Scientist: The target is 5-carboxymethyl-2-hydroxymuconate isomerase from Endozoicomonas.

Target sequence: MPHCIIEYSADIEQKYSIKELVSGIHQGALESGLFRAEDIKSRAFPCEYFQTAAPDQSFVHVTVRIMKGRTPAQKKGLSQKVLSAAEQIIPDVNILTVEILDIDTDSYSKRVVRKQCE

Starting minibinder: GEEEEALEELTEDELEDLFDALREQLFPLYHNPDEKEPPQYYVEAIVDNIRYALRPEDEEKAAAAQELFREAGREAESPREVAEAFERAAESLR

Predicted complex (target, then binder):
């Protein structure tokens, strides 16, 4: 499972590498100790059209969707790890938020293609 | 019984999907456990979560697998004991 979904005000591309932001947030999720490396999937989406409280106020919002069964303490630790990892990469972004969401496990489906190639 | 017969009919691919789902669910119990929750919290959460790895058209196999793991974890006294009990139960399916 877990999916790290990064939405960002597109203006931050002028100063920061989005590839590094994705990689850092991915690493933060890995370092939480809650997920195997092979289960984490991370991506970013630019918000080309956005409005905030002030001109030039930038933002990044991270949604981490997970399977249920982590405790409140584990989820808080996860959000703090992800926030910390992002802060190292985008220290001047005005607003950084991280949200942990349990998915509806009853409707979840997964398919894995296993290859015989070595 | 009927549950044991259903489990014996699991194909190699079905077992691989189940074992991968199980390894995903057990990972935090070894690497970042929260001992404040009772072990049965993890038993029920993992039993619910592994359902996605079982073919949805085969309810009998899914229910049998869930019951196997629920019973395996019934007397566990810690997150690590849940994980170890579930691994033993999974190994019994090989």
């Amino acid at each position: 499972m877990p999916h790290c979904i990064i939405e960002y005000s597109a203006d931050i591309e002028q100063k920061y590498s989005i590839k590094e932001l994705v990689s850092g947030i991915h690493q933060g999720a890995l370092e939480s100790g809650l997920f195997r490396a092979e289960d984490i999937k991370s991506r970013a989406f630019p918000c080309e059209y956005f409005q905030t409280a002030a001109p030039d106020q930038s933002f990044v919002h991270v949604t981490v969707r997970i399977m249920k069964g982590r405790t409140p303490a584990q989820k808080k630790g996860l959000s703090q790890k992800v926030l910390s990892a992002a802060e190292q990469i985008i220290p001047d972004v005005n607003i950084l938020t991280v949200e942990i969401l349990d998915i509806d496990t009853d409707s979840y489906s997964k398919r894995v293609v296993r290859k015989q190639c070595e | 019984g009927e549950e044991e017969e259903a489990l014996e009919e699991l194909t190699e691919d079905e077992l691989e999907d189940l074992f991968d789902a199980l390894r995903e669910q057990l990972f935090p119990l070894y690497h970042n456990p929260d001992e404040k929750e009772p072990p049965q919290y993890y038993v029920e959460a993992i039993v619910d979560n592994i359902r996605y790895a079982l073919r949805p058209e085969d309810e009998e196999k899914a229910a049998a697998a869930q019951e196997l793991f629920r019973e395996a974890g019934r007397e566990a006294e810690s997150p690590r004991e849940v994980a170890e009990a579930f691994e033993r139960a999974a190994e019994s399916l090989r």

Colleague: All structures and outcomes here are computed predictions, with nothing measured in a lab.

Scientist: The first round is D17E, in the binder's second helix. What happens?

Colleague: Predicted binding stays about level, so the parent sequence, our best design so far, is unchanged. Asp17 forms a salt bridge with the target's Arg114. The longer glutamate finds no steady partner, and binder Glu16 stops resting against that arginine too, which suggests these contacts contribute little.

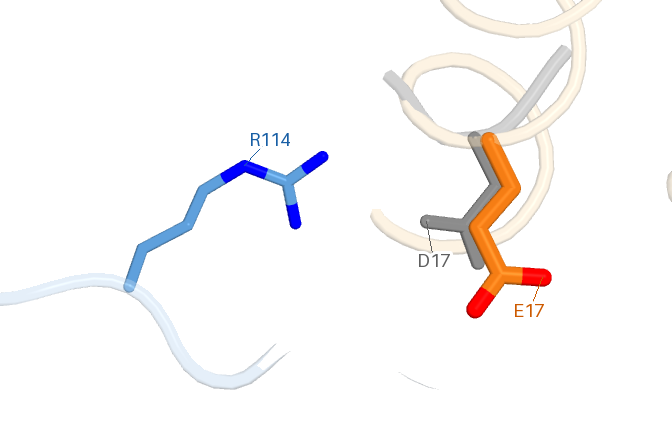
D17E near target Arg114, with the old side chain in gray, the new one in orange and target residues in blue. Throughout, dashed lines are the polar contacts of just the one model drawn; the description keeps to bonds found in a majority of the models.

Scientist: What about N32A, in the loop after that helix?

Colleague: It is predicted to diminish binding and is dropped. Asn32 hydrogen-bonds to the backbone of target Ser32, lies against Gly33 and Leu34, and makes a backbone hydrogen bond to Gln74. Alanine, small and without an amide, gives up the Ser32 bond and the Leu34 contact, and either loss could matter.

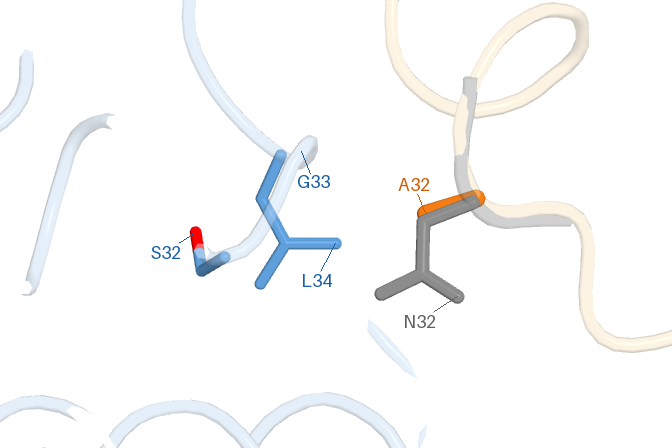
N32A beside target Ser32, Gly33 and Leu34.

Scientist: And N32L at the same position?

Colleague: That is also computed to be unfavorable, so Asn32 stays. Leucine preserves the contacts with target Leu34 and Gln74, but lacks the Ser32 bond, and both it and binder His31 lose touch with target Gly33. Similar bulk apparently cannot replace the amide.

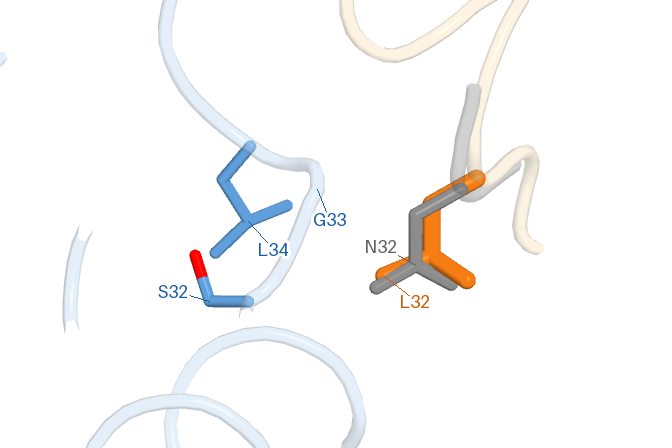
N32L beside target Ser32, Gly33 and Leu34.

Scientist: How does D34S fare, further along the loop?

Colleague: The mutation is predicted to diminish binding and is not kept. Serine still sits against target Thr71 and Gln74, but the hydrogen bond from Asp34 to Thr71 disappears. Its shorter side chain probably cannot put an oxygen where the carboxylate does.

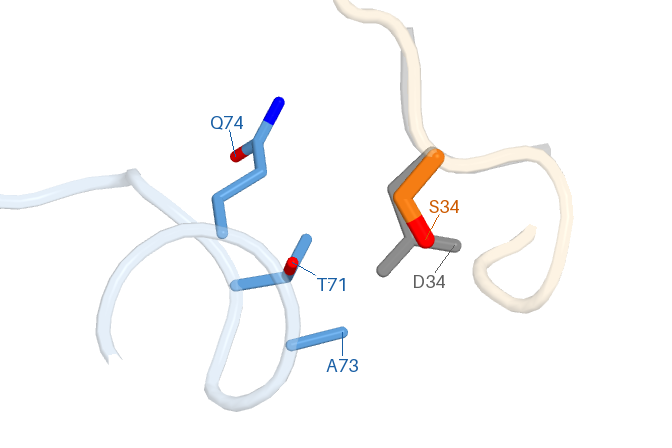
D34S with target Thr71, Ala73 and Gln74.

Scientist: Back in the second helix, what does Q25N do?

Colleague: It makes no real difference to predicted binding, and the parent sequence stands. Gln25 only grazes target Met67 and Arg70, and asparagine still grazes Met67, so there seems little to lose by shortening it.

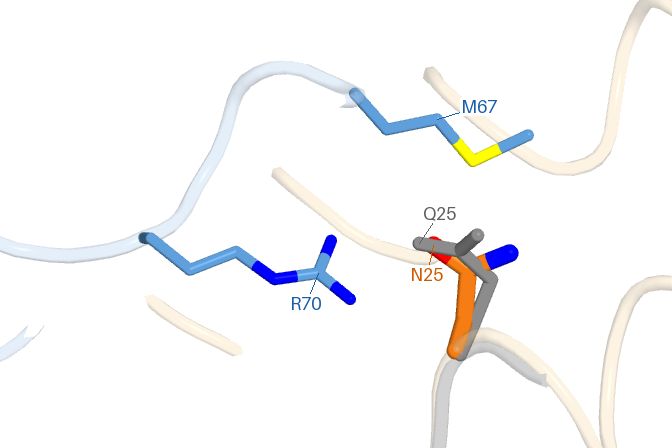
Q25N near target Met67 and Arg70.

Scientist: What comes of E16I, earlier in that helix?

Colleague: It is predicted to boost binding and joins the parent sequence. Glu16 both lies against target Arg114 and forms a salt bridge with it, while isoleucine keeps only the packing. A branched hydrocarbon may suit the nonpolar stem of the arginine, though the contacts alone don't establish why the trade pays off.

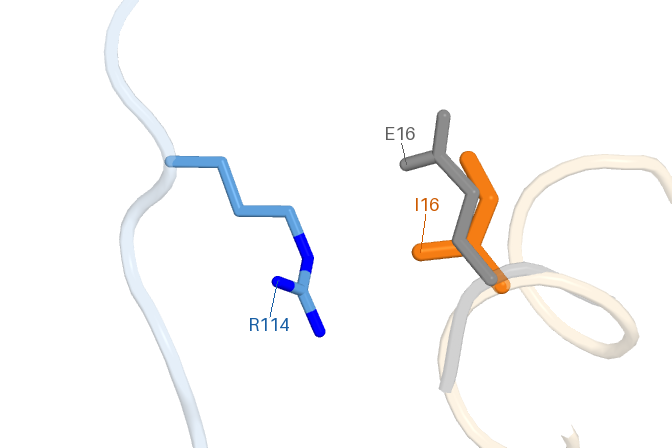
E16I beside target Arg114.

Scientist: And E37A, in the loop before the third helix?

Colleague: This one is computed to be favorable, so the parent sequence now carries E16I+E37A. Glu37 rests against target Thr71, which alanine only brushes. No new contact explains the gain. One possibility is that it avoids the cost of shielding a charge from water without a compensating partner.

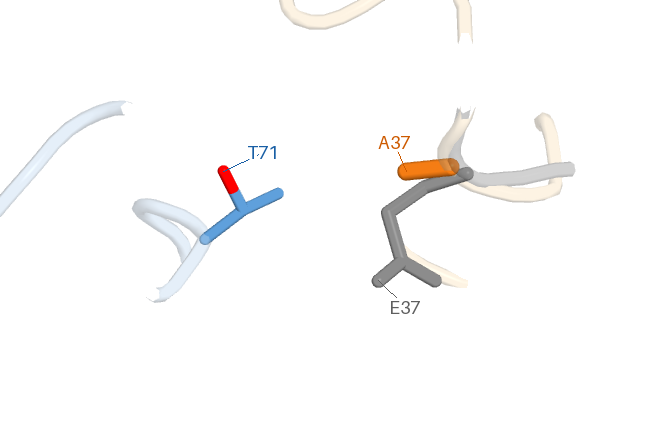
E37A beside target Thr71.

Scientist: How does F27Y, in the second helix, compare with that parent sequence?

Colleague: Predicted binding is essentially unchanged, and Phe27 remains. Either ring lies across target Gly33, Leu34, Phe35 and Arg36. The added hydroxyl appears to be tolerated, but gains no hydrogen bond to the target.

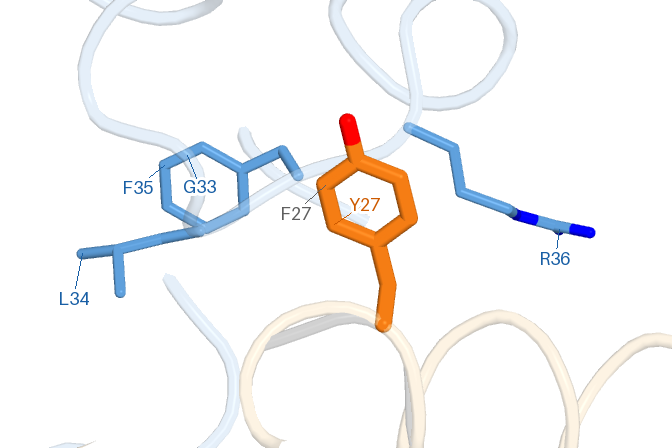
F27Y with target Gly33, Leu34, Phe35 and Arg36.

Scientist: What about E24D, one helical turn earlier?

Colleague: It is computed to be unfavorable, so Glu24 stays. Glutamate hydrogen-bonds to the backbone of target Met1 and touches both Met1 and Asp39, despite sharing the latter's negative charge. Aspartate loses those contacts while remaining near the like charge, so reach probably matters. Binder Asp20 and Arg23 gain contacts with target Arg36, apparently too little to compensate, and binder Asp48 loses its packing against target Lys68.

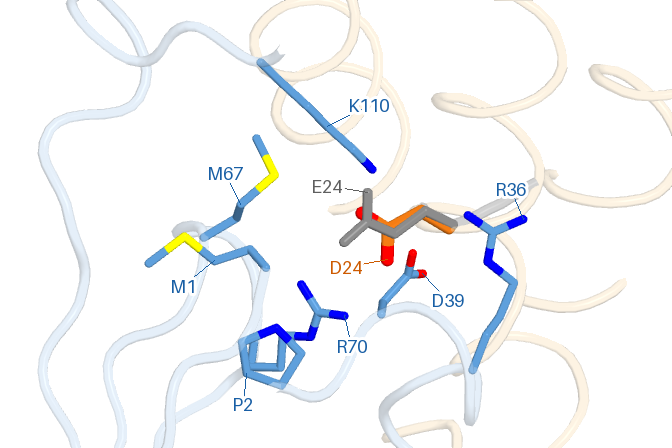
E24D with target residues including Met1, Arg36 and Asp39.

Scientist: What does N32L do now, on top of E16I+E37A?

Colleague: Here it is predicted to diminish binding sharply, and it is again discarded. As before, the bond to target Ser32 goes, along with the contacts that binder residues 31 and 32 make with target Gly33. The contacts don't explain why the penalty is larger in this background.

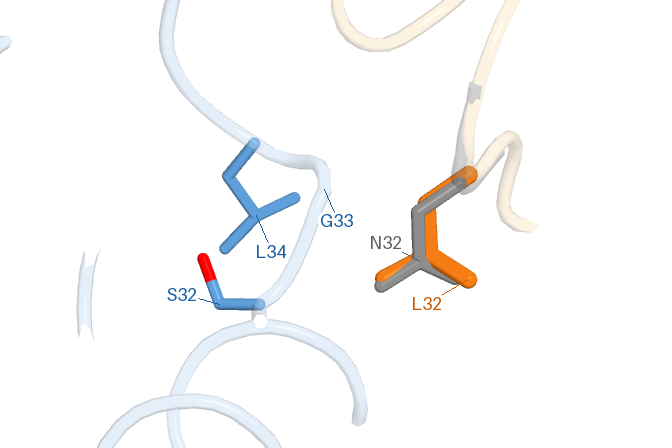
N32L with target Ser32, Gly33 and Leu34.

Scientist: D48K reverses a charge in the third helix. What is the effect?

Colleague: Computed binding holds about steady, and the parent sequence keeps Asp48. The aspartate lies against target Lys68 and forms a salt bridge with it, whereas lysine merely skims target Thr105. Salt bridges open to water often yield little net benefit, which may be the case here.

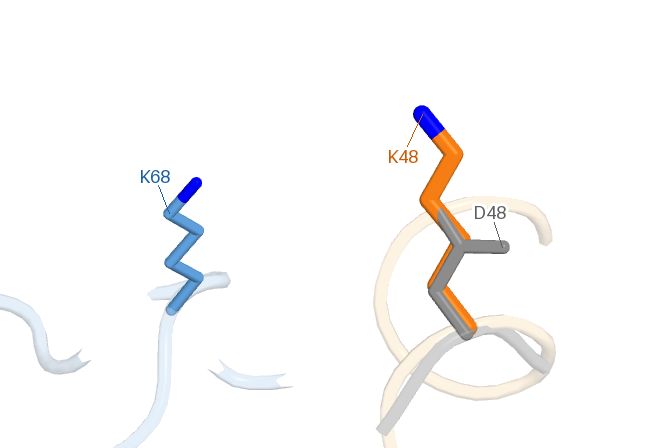
D48K near target Lys68.

Scientist: And D48N, which removes the charge?

Colleague: It too is predicted to be neutral and isn't carried forward. Asparagine likewise leaves target Lys68 for a faint contact with Thr105, and binder Asn49 now settles against that threonine. Both rounds suggest the salt bridge is dispensable.

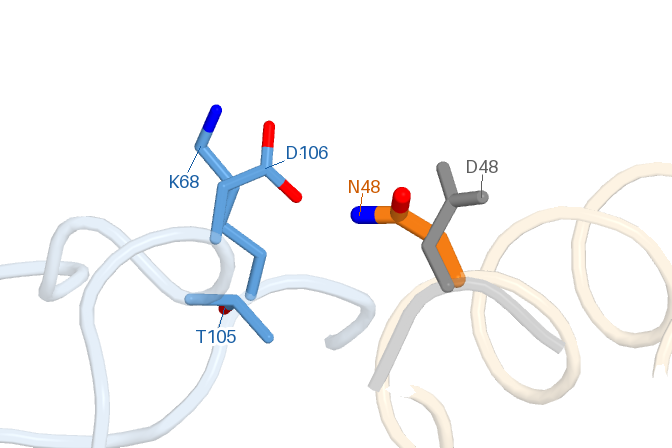
D48N with target Lys68, Thr105 and Asp106.

Scientist: How does P28I turn out, in the second helix?

Colleague: The change is computed to be unfavorable, so Pro28 is retained. Isoleucine keeps proline's contact with target Leu34 and adds Arg70, while binder Ala45 reaches target Lys68. But binder Phe27, His31 and Asn32 all lose contact with target Gly33. Proline may shape this stretch to fit the target's loop, and the new contacts don't seem to make up for that fit.

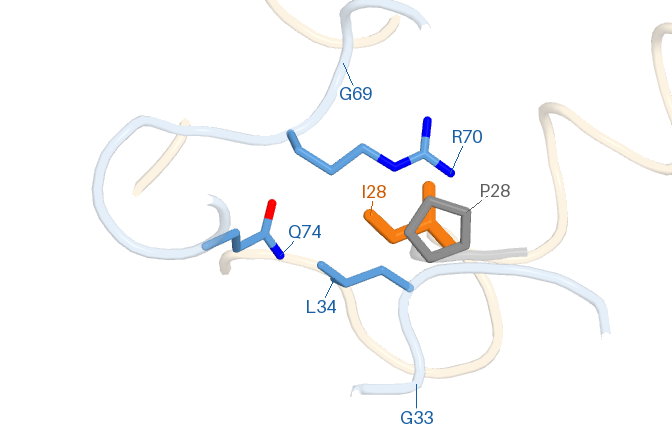
P28I with target residues including Gly33, Leu34 and Arg70.

Scientist: What about N32S, a small polar residue in the loop?

Colleague: Serine is predicted to diminish binding and is left out. It preserves the hydrogen bonds to target Ser32 and Gln74 and the Gly33 contact, but misses Leu34. Taken with alanine and leucine, this suggests that Asn32 suits the site because it supplies hydrogen bonding and packing together.

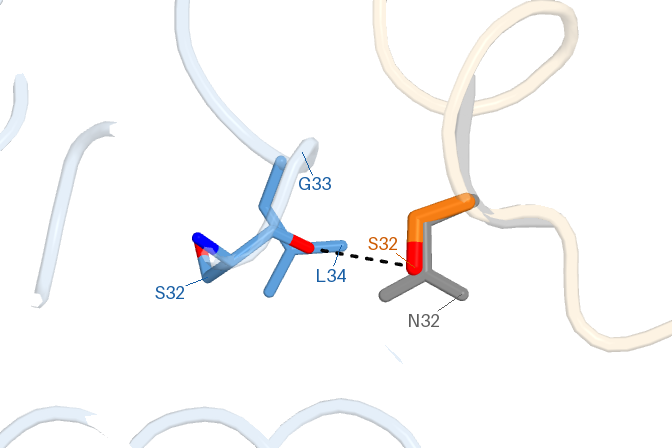
N32S beside target Ser32, Gly33 and Leu34.

Scientist: And F27D, in the second helix?

Colleague: That is computed to be strongly unfavorable, and Phe27 stays. Of the target stretch from Gly33 to Arg36, aspartate touches only Arg36, without forming a salt bridge. Binder Glu24 also loses its packing against target Met1. Since tyrosine is tolerated, the likely cause is replacing a broad ring with a small, charged group that prefers water.

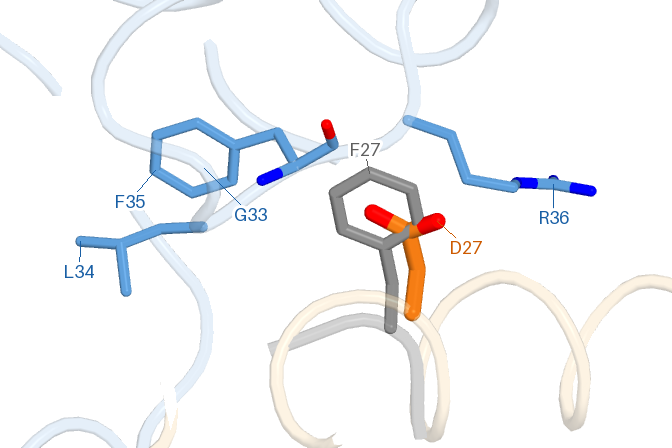
F27D with target Gly33, Leu34, Phe35 and Arg36.

Scientist: What does Y41T do in the third helix?

Colleague: Predicted binding hardly moves, so the parent sequence is unchanged. Tyr41 lies over target Gly69 and Thr71 and hydrogen-bonds to the backbone of Arg70. Threonine makes no lasting contact, so those interactions seem to matter less than their appearance suggests.

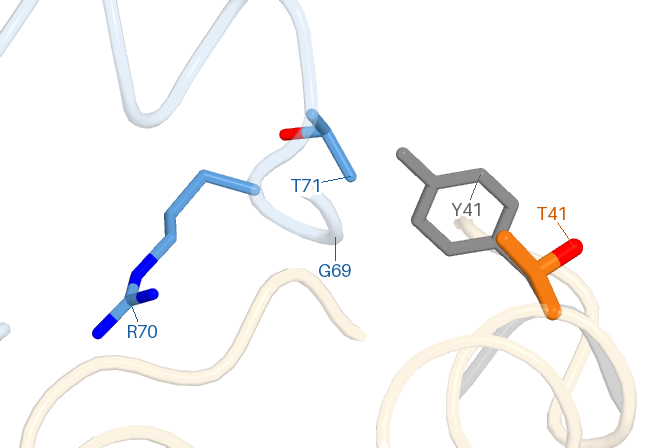
Y41T near target Gly69, Arg70 and Thr71.

Scientist: And Y41L?

Colleague: It is computed to be about neutral as well, and Tyr41 remains. Leucine lacks the hydroxyl for the bond to target Arg70 and only brushes Gly69. Neither the ring nor its hydrogen bond appears essential.

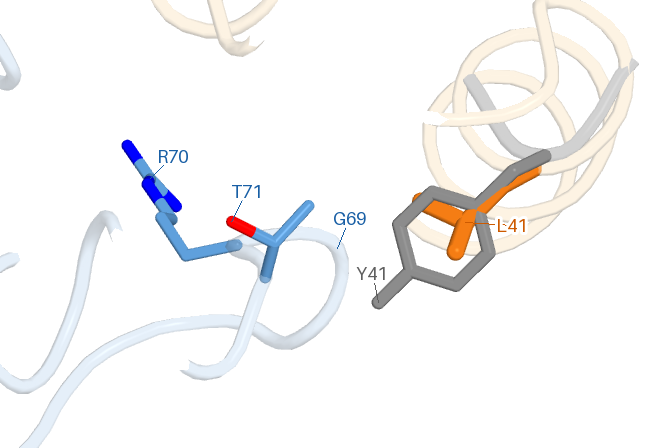
Y41L near target Gly69, Arg70 and Thr71.

Scientist: Which design comes out best overall?

Colleague: The one with E16I+E37A, which is predicted to bind better than the start and has a confidently modelled interface.

Final sequence: GEEEEALEELTEDELIDLFDALREQLFPLYHNPDEKAPPQYYVEAIVDNIRYALRPEDEEKAAAAQELFREAGREAESPREVAEAFERAAESLR

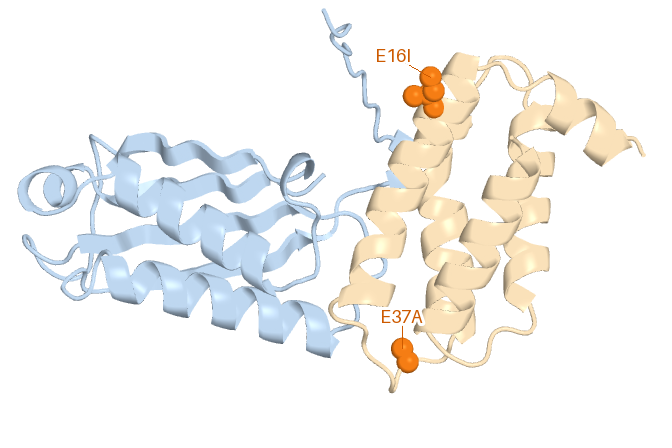
The final complex, with the target in pale blue, the binder in pale orange and the E16I+E37A side chains as orange spheres.

Scientist: So what does this target want from a binder?

Colleague: The predictions favor a close fit to the target's Ser32 to Arg36 stretch. On the binder, that means an aromatic ring at 27, proline at 28 and asparagine at 32. They also favor Glu24, long enough to reach the backbone of target Met1, and Asp34, which hydrogen-bonds to target Thr71. Isoleucine at binder position 16 and alanine at 37 are preferred to glutamate, while positions 17, 25, 41 and 48 tolerate the replacements tried.

For predicted binding, avoid above all aspartate at 27 and leucine at 32. Shorter side chains at 24, 32 or 34 are disfavored too, as is isoleucine at 28, which adds contacts but gives up the fit around target Gly33.